A nanobody against a SpoU-type methyltransferase

The binder covers a largely hydrophobic surface made of a strand, the loop after it and neighbouring helices. That surface belongs to a SpoU-type tRNA/rRNA methyltransferase domain-containing protein from Bacilli. Nothing here is measured: structures and outcomes alike are computer predictions.

Target: MTNHVVLYEPLMPANTGNIARTCAGTDTVLDLIEPLGFSLDDKHMKRAGLDYWDKVKINKHDSLEDFFSYIAS

Starting nanobody: QVQLVESGGGLVQAGGSLRLSCAASGFTDLIDFVAWYRQAPGKEREWVAAIDLVTGKLRYADSVKGRFTISRDNAKNTVYLQMNSLKPEDTAVYYCNVLVRIYIGAYLPYWGQGTQVTVSA

Predicted complex (target, then binder):
């Protein structure tokens, strides 16, 4: 069973960055459920402290329903 | 640590009804989302229904809409799945899943052990 942390409509990139760093260190997948209150571009991620975001397993889901369908498997 | 106990499964004839229960203990004030899933033999587990316990919003898969109803009893920390007009294709192990808040907007998923539902023709 793959470990997951789920962010529901996150508003603050700094909080996302802190959680992503923990996920990278623990082989945990980070699931983000839209809408996000920030951009995932490199500039915003670096400002949020997400220097390792390329090394984190991140899934972005357009809706809660899309997440439900994804996590079923 | 949250603990989930599903119950209410059984054998029922097509057209019948069952009510499943998902009783939660531990960290119950931190459960914001509850979902039901099912897995038929040899098939992938699929999402069935969900309740957002913060907003009260209910969500259903197309295959069960109009036949199944998800509800809650906060006094018992229990979420129910009322299954009406059951069909043989509803035969599956039904699982409860909860999203438990660990931080504002951040959750860990927990799964129950499942309860068997068998619908005979």
């Amino acid at each position: 069973m793959t470990n997951h942390v789920v962010l529901y409509e996150p508003l603050m990139p700094a909080n996302t960055g802190n959680i992503a760093r923990t996920c990278a260190g623990t082989d945990t997948v980070l699931d983000l459920i839209e809408p996000l209150g920030f951009s995932l571009d490199d500039k915003h991620m670096k400002r949020a402290g997400l220097d390792y975001w390329d090394k984190v397993k991140i899934n972005k889901h357009d809706s809660l329903e899309d997440f439900f369908s994804y996590i079923a498997s | 640590q949250v603990q989930l106990v599903e119950s209410g499964g059984g054998l029922v004839q097509a057209g019948g009804s069952l009510r499943l229960s998902c009783a939660a203990s531990g960290f119950t004030d931190l459960i914001d989302f509850v979902a039901w899933y099912r897995q038929a033999p040899g098939k992938e587990r699929e999402w069935v229904a969900a309740i957002d316990l913060v907003t009260g919003k209910l969500r259903y898969a197309d295959s069960v809409k109009g036949r199944f109803t998800i509800s809650r009893d906060n006094a018992k920390n229990t979420v129910y799945l009322q299954m009406n007009s059951l069909k043989p294709e509803d035969t599956a192990v039904y699982y409860c899943n909860v999203l438990v808040r660990i931080y504002i907007g951040a959750y860990l998923p927990y799964w129950g052990q499942g309860t068997q539902v068998t619908v005979s023709a």

Numbering runs sequentially along each chain, not by an antibody scheme. Every replacement is in the binder, and each variant is built on and compared with the reference, the best design so far.

In CDR3, A106 grazes target V6, L7 and I19, while Y107 hydrogen-bonds backbone to backbone with target V6 and rests on Y8. Are A106E and Y107I together likely to reinforce the interaction?

Result: No, they likely undermine it. No reliable pose emerges. A charge among hydrophobic residues or the missing ring could be responsible.

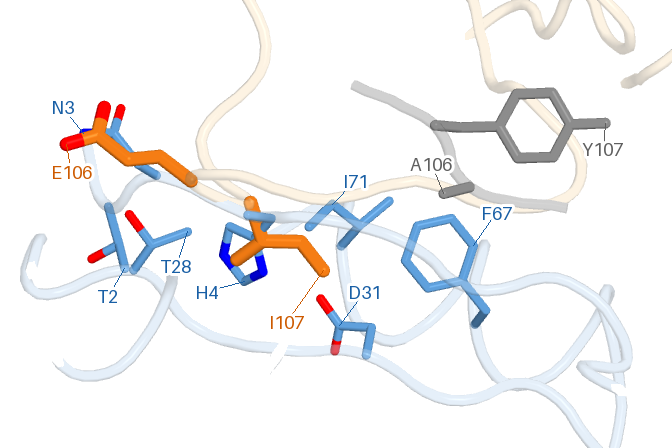
Y107I and A106E laid onto the reference pose, with target residues including H4, F67 and I71 in blue, old side chains in gray and new ones in orange. Each close-up shows one of several predicted models, with close polar atoms joined by dashes; the discussion ignores those that don't recur across predictions.

L99 in CDR3 lies against target F67. Can L99I be regarded as beneficial for engaging the target?

Result: No, it is predicted to be highly detrimental. The binder cannot be placed with confidence. Isoleucine is similarly hydrophobic but branches nearer the backbone, so shape probably matters here.

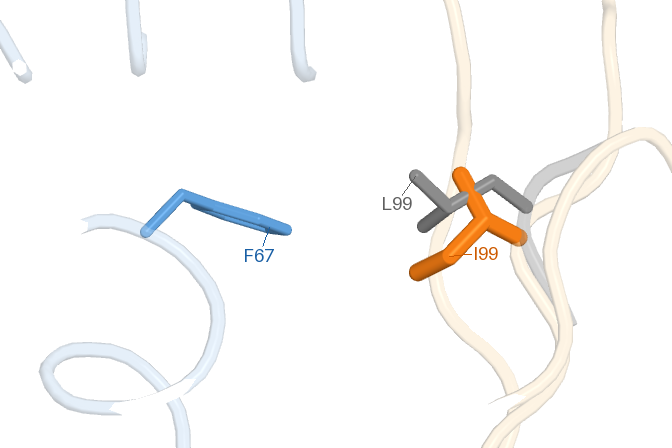
L99I with target F67.

R59 in CDR2 touches target L64 and forms a salt bridge with E65. With R59I, would the binder hold on more firmly?

Result: No, about as firmly in the prediction. I59 meets target E65 and F68, and binder L99 also reaches F68, though framework Y37 loses target I71. Nonpolar contact may offset the lost salt bridge. The reference stands.

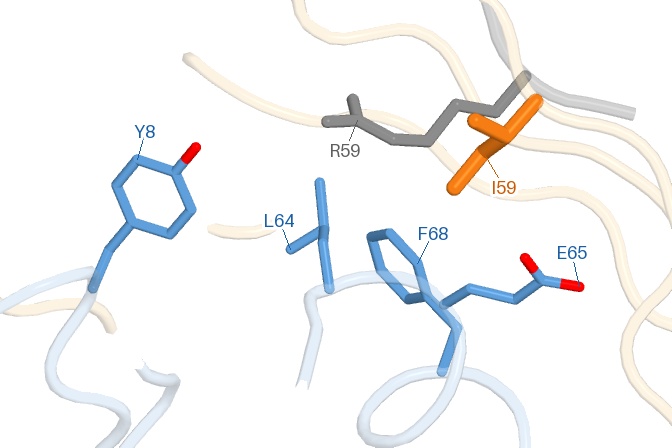
R59I with target L64, E65 and F68.

F33 in CDR1 sits against target Y8 and L64, while K57 in CDR2 has no lasting contact. Could F33I with K57R give a tighter hold?

Result: No, the predicted hold is looser. I33 trades target Y8 for F68, and R57 finds no steady partner. Binder W111 gains target I71, but Y103 loses its hydrogen bond to target N15. Removing the ring is a plausible, unseparated cause.

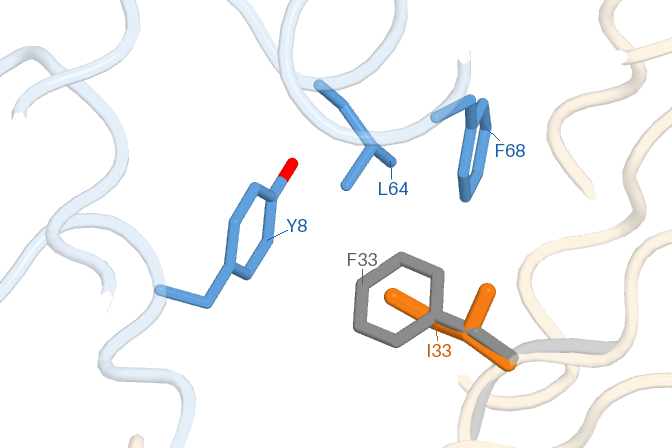
F33I with target Y8, L64 and F68.

A50 in CDR2 touches target F68, and A106 brushes V6, L7 and I19. Is the variant with A50M and A106Y going to bind worse?

Result: Yes, it is predicted to bind far worse. It has no dependable pose. Both side chains grow, so either could crowd the interface.

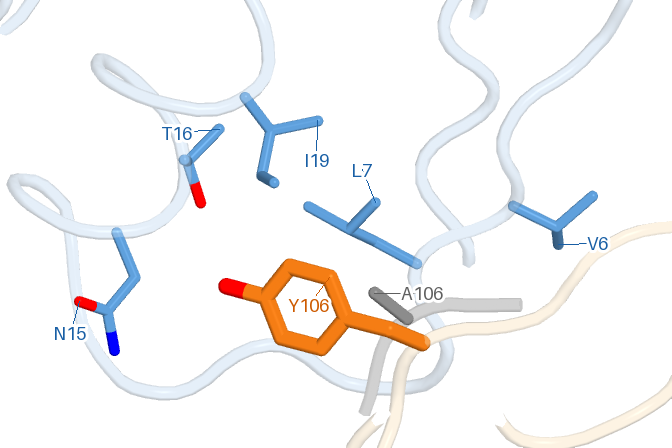
A106Y with target V6, L7, N15 and I19.

In CDR3, G105 makes a backbone hydrogen bond with target Y8, and L108 leans on V5. Are G105D and L108I likely to reinforce the interaction?

Result: Yes, they likely do, and this variant becomes the reference. D105 keeps the backbone bond, while I108 only skims target H4 and V5. These contacts do not explain the gain.

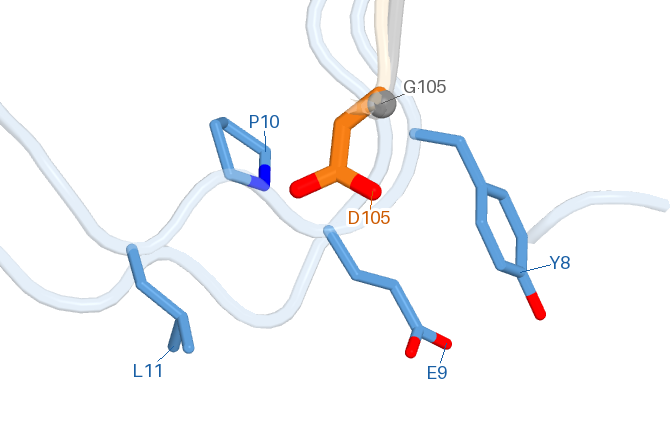
G105D with target Y8, E9, P10 and L11.

Y107 still pairs with the backbone of target V6 and covers Y8. Can Y107D be regarded as beneficial?

Result: No, it is predicted to be severely detrimental. The pose becomes uncertain. Aspartate could in principle keep the backbone bond, which suggests that the lost ring or the added charge is the problem.

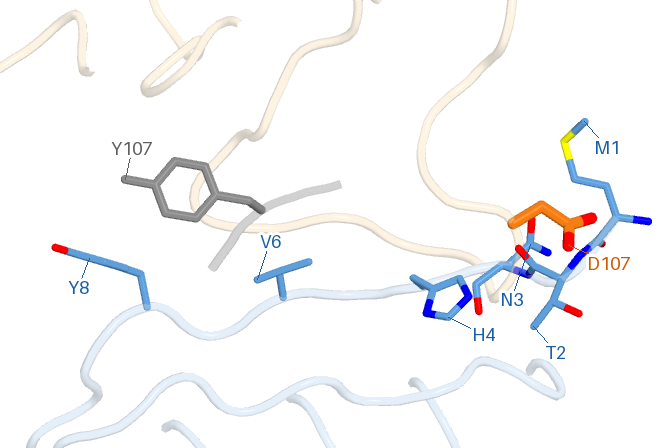
Y107D laid onto the reference pose, with target H4, V6 and Y8.

L30 in CDR1 has no stable contact, and D105 bonds to the backbone of target Y8. With L30G and D105E, would the binder hold on more firmly?

Result: Yes, a firmer hold is predicted, and both replacements enter the reference. G30 makes no steady contact either. E105 keeps the Y8 bond, lies along target P10, and hydrogen-bonds to N15 and the L11 backbone. Binder I104 gains target M12. Glutamate's extra carbon probably brings these polar partners within reach, though L30G may contribute.

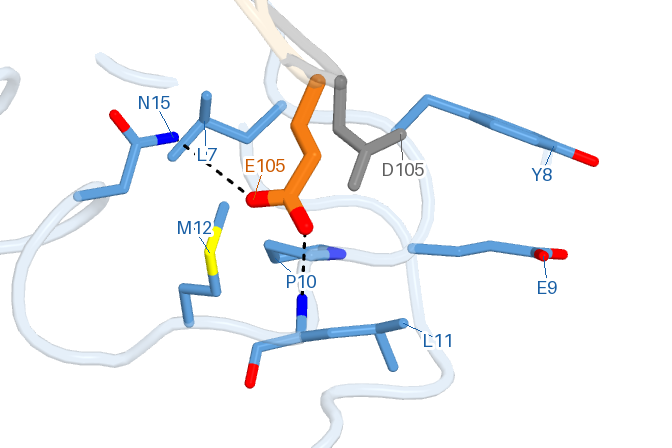
D105E with target Y8, P10, L11 and N15.

E105 now engages target Y8, P10, L11 and N15. Could E105G give a tighter hold?

Result: No, the modelled hold is looser. G105 retains only the backbone bond to Y8, and binder I104 leaves target M12. This lone replacement supports a real contribution from the glutamate side chain.

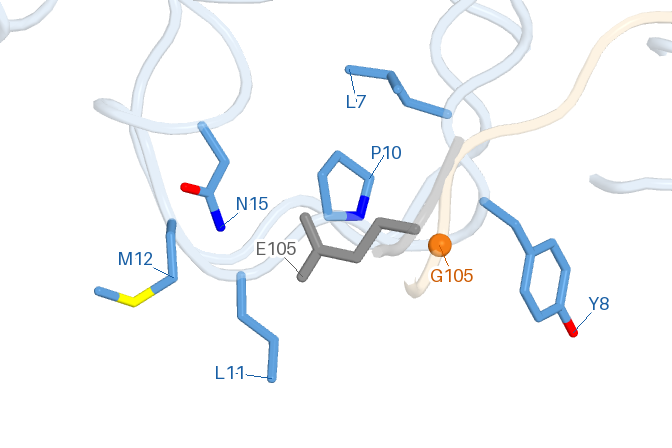
E105G with target Y8, P10, L11 and N15.

A50 meets target F68, and Y103 in CDR3 rests against N15. Is the variant with A50L and Y103M going to bind worse?

Result: No, it is expected to bind about equally. L50 spans target L64, E65 and F68, and M103 moves to I19. Binder F33 and A35 gain target F68, and L99 gains V6, but framework W47 loses target E65 and F68, and R45 loses its bond to A72. Gains and losses seem to cancel, and the reference stays.

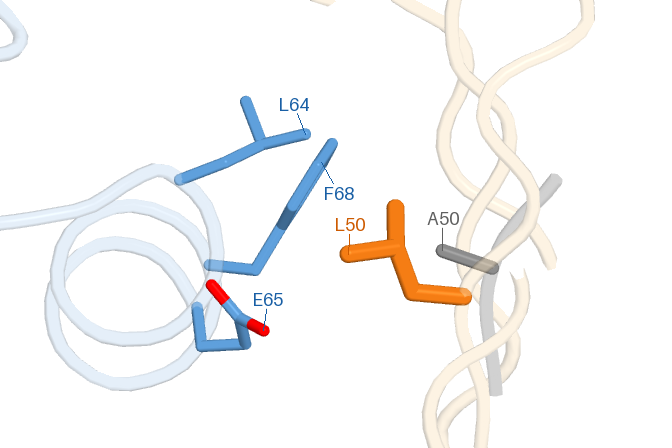
A50L with target L64, E65 and F68.

P109 in CDR3 touches target H4. Is P109I likely to reinforce the interaction?

Result: Yes, it likely does, making this variant the reference. I109 reaches target V6 and I71, and binder A35 gains target F68, although Y37 loses its bond to the F68 backbone. Isoleucine probably fills the hydrophobic space between strand and helix better than proline.

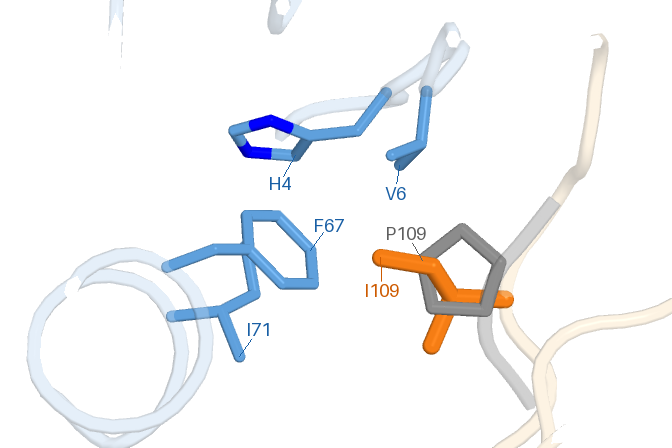
P109I with target H4, V6, F67 and I71.

F33 contacts target Y8 and L64, and L99 contacts F67. Can F33L with L99R be regarded as beneficial?

Result: No, the pair is predicted to be strongly detrimental. No trustworthy placement is found. Burying arginine beside target F67 could be costly, as could losing the binder's ring at 33.

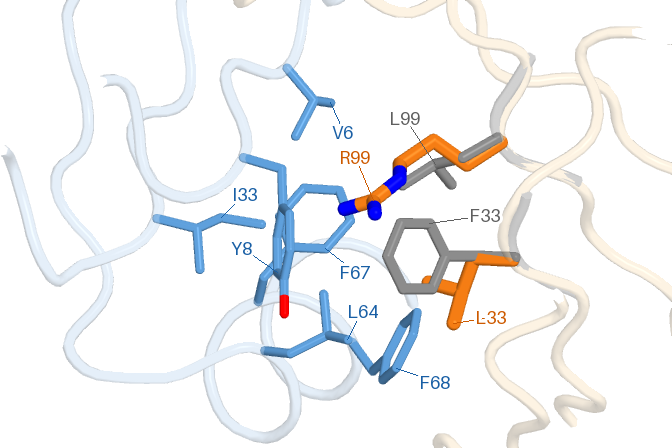
F33L and L99R laid onto the reference pose, with target Y8, L64, F67 and F68.

A50 lies by target F68, and Y107 engages V6 and Y8. With A50P and Y107I, would the binder hold on more firmly?

Result: No, far less firmly by prediction. The binding arrangement is unresolved. Proline may distort the binder's strand, and position 107 again lacks its ring, but the two effects cannot be separated.

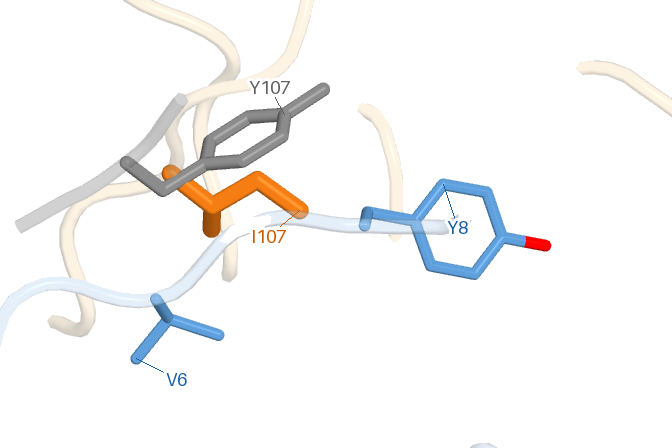
Y107I with target V6 and Y8.

E105 reaches target Y8, P10, L11 and N15, while I108 lightly touches H4 and V5. Could E105G with I108L give a tighter hold?

Result: No, the computed hold is much looser. G105 keeps only the Y8 bond, and L108 has the same faint contacts as isoleucine. Binder Y103 and I104 lose target N15, although Y37 regains its F68 bond and I109 gains target F67. The drop exceeds that for E105G alone, hinting that I108 helps, but the references differ.

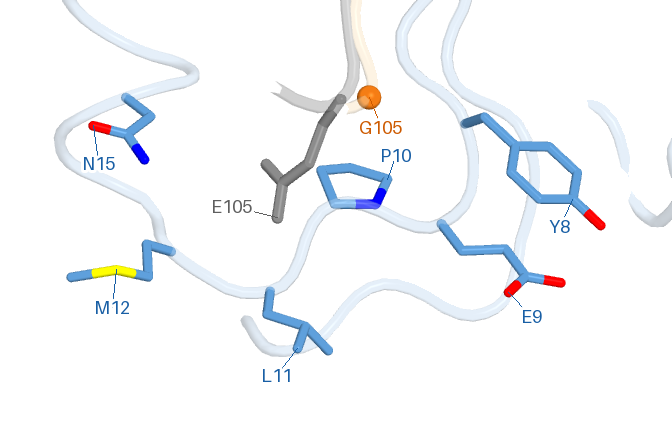
E105G with target Y8, P10, L11 and N15.

R59 contacts target L64 and pairs with E65, while A106 just touches V5, V6 and L7. Is the variant with R59N and A106Y going to bind worse?

Result: Yes, far worse binding is predicted. The pose is unreliable. Since R59I is tolerated, crowding by tyrosine is the likelier cause, though asparagine is not cleared.

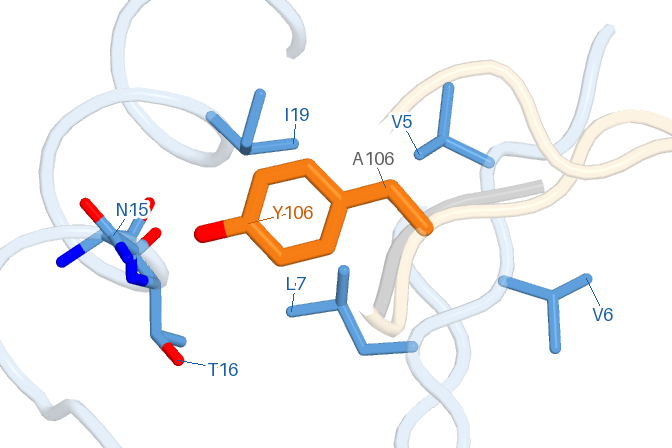
A106Y with target V5, V6, L7 and N15.

R59 and A106 retain those same contacts in the reference. Are R59M and A106K likely to reinforce the interaction?

Result: No, they likely undermine it greatly. M59 meets target L64, E65 and F68, and K106 presses against V5 and L7. Binder K57 gains a salt bridge to target E65 and Y37 bonds to F68, but binder Y103, I104 and E105 lose their links to target N15. Lysine may push CDR3 out of position.

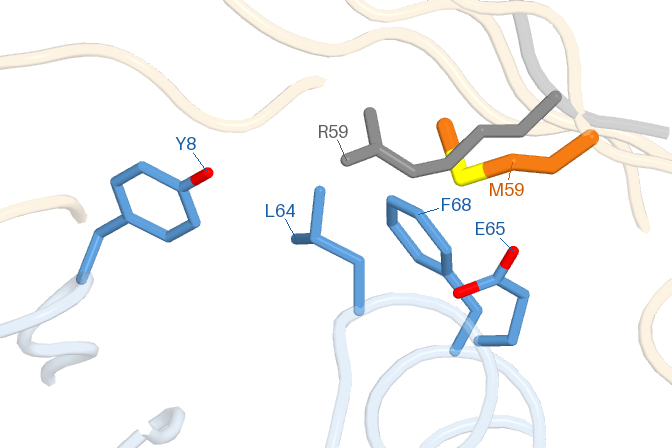
R59M with target L64, E65 and F68.

The best design carries L30G, G105E, L108I and P109I. It is predicted to bind far better than the start, with a confidently modelled interface.

Final nanobody: QVQLVESGGGLVQAGGSLRLSCAASGFTDGIDFVAWYRQAPGKEREWVAAIDLVTGKLRYADSVKGRFTISRDNAKNTVYLQMNSLKPEDTAVYYCNVLVRIYIEAYIIYWGQGTQVTVSA

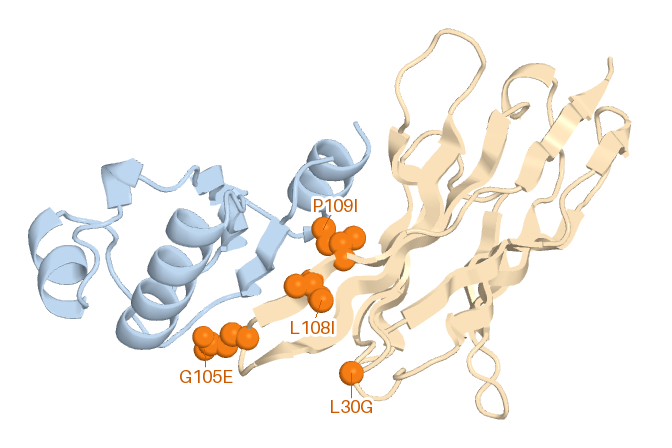
The final complex, with the target pale blue, the binder pale orange and side chains that differ from the start as orange spheres.

The predictions favor a CDR3 that pairs with the target strand, through backbone bonds from binder 105 to target Y8 and from 107 to V6. They favor glutamate at 105 to reach target L11 and N15, tyrosine at 107 over target Y8, and isoleucine at 109 between target V6 and I71. Isoleucine at 108 and glycine at 30 are retained without separate evidence.

Against the target helix bearing L64, F67, F68 and I71, the predictions favor hydrophobic cover from binder F33, A35, Y37, W47, W111 and, notably, leucine at 99. Position 59 accepts arginine or isoleucine, and leucine at 50 is tolerated alongside Y103M. The changes to avoid are isoleucine at 99, aspartate at 107 and a return to glycine at 105. Every variant that enlarges A106 or removes the F33 ring also fares worse, though always with a second replacement present.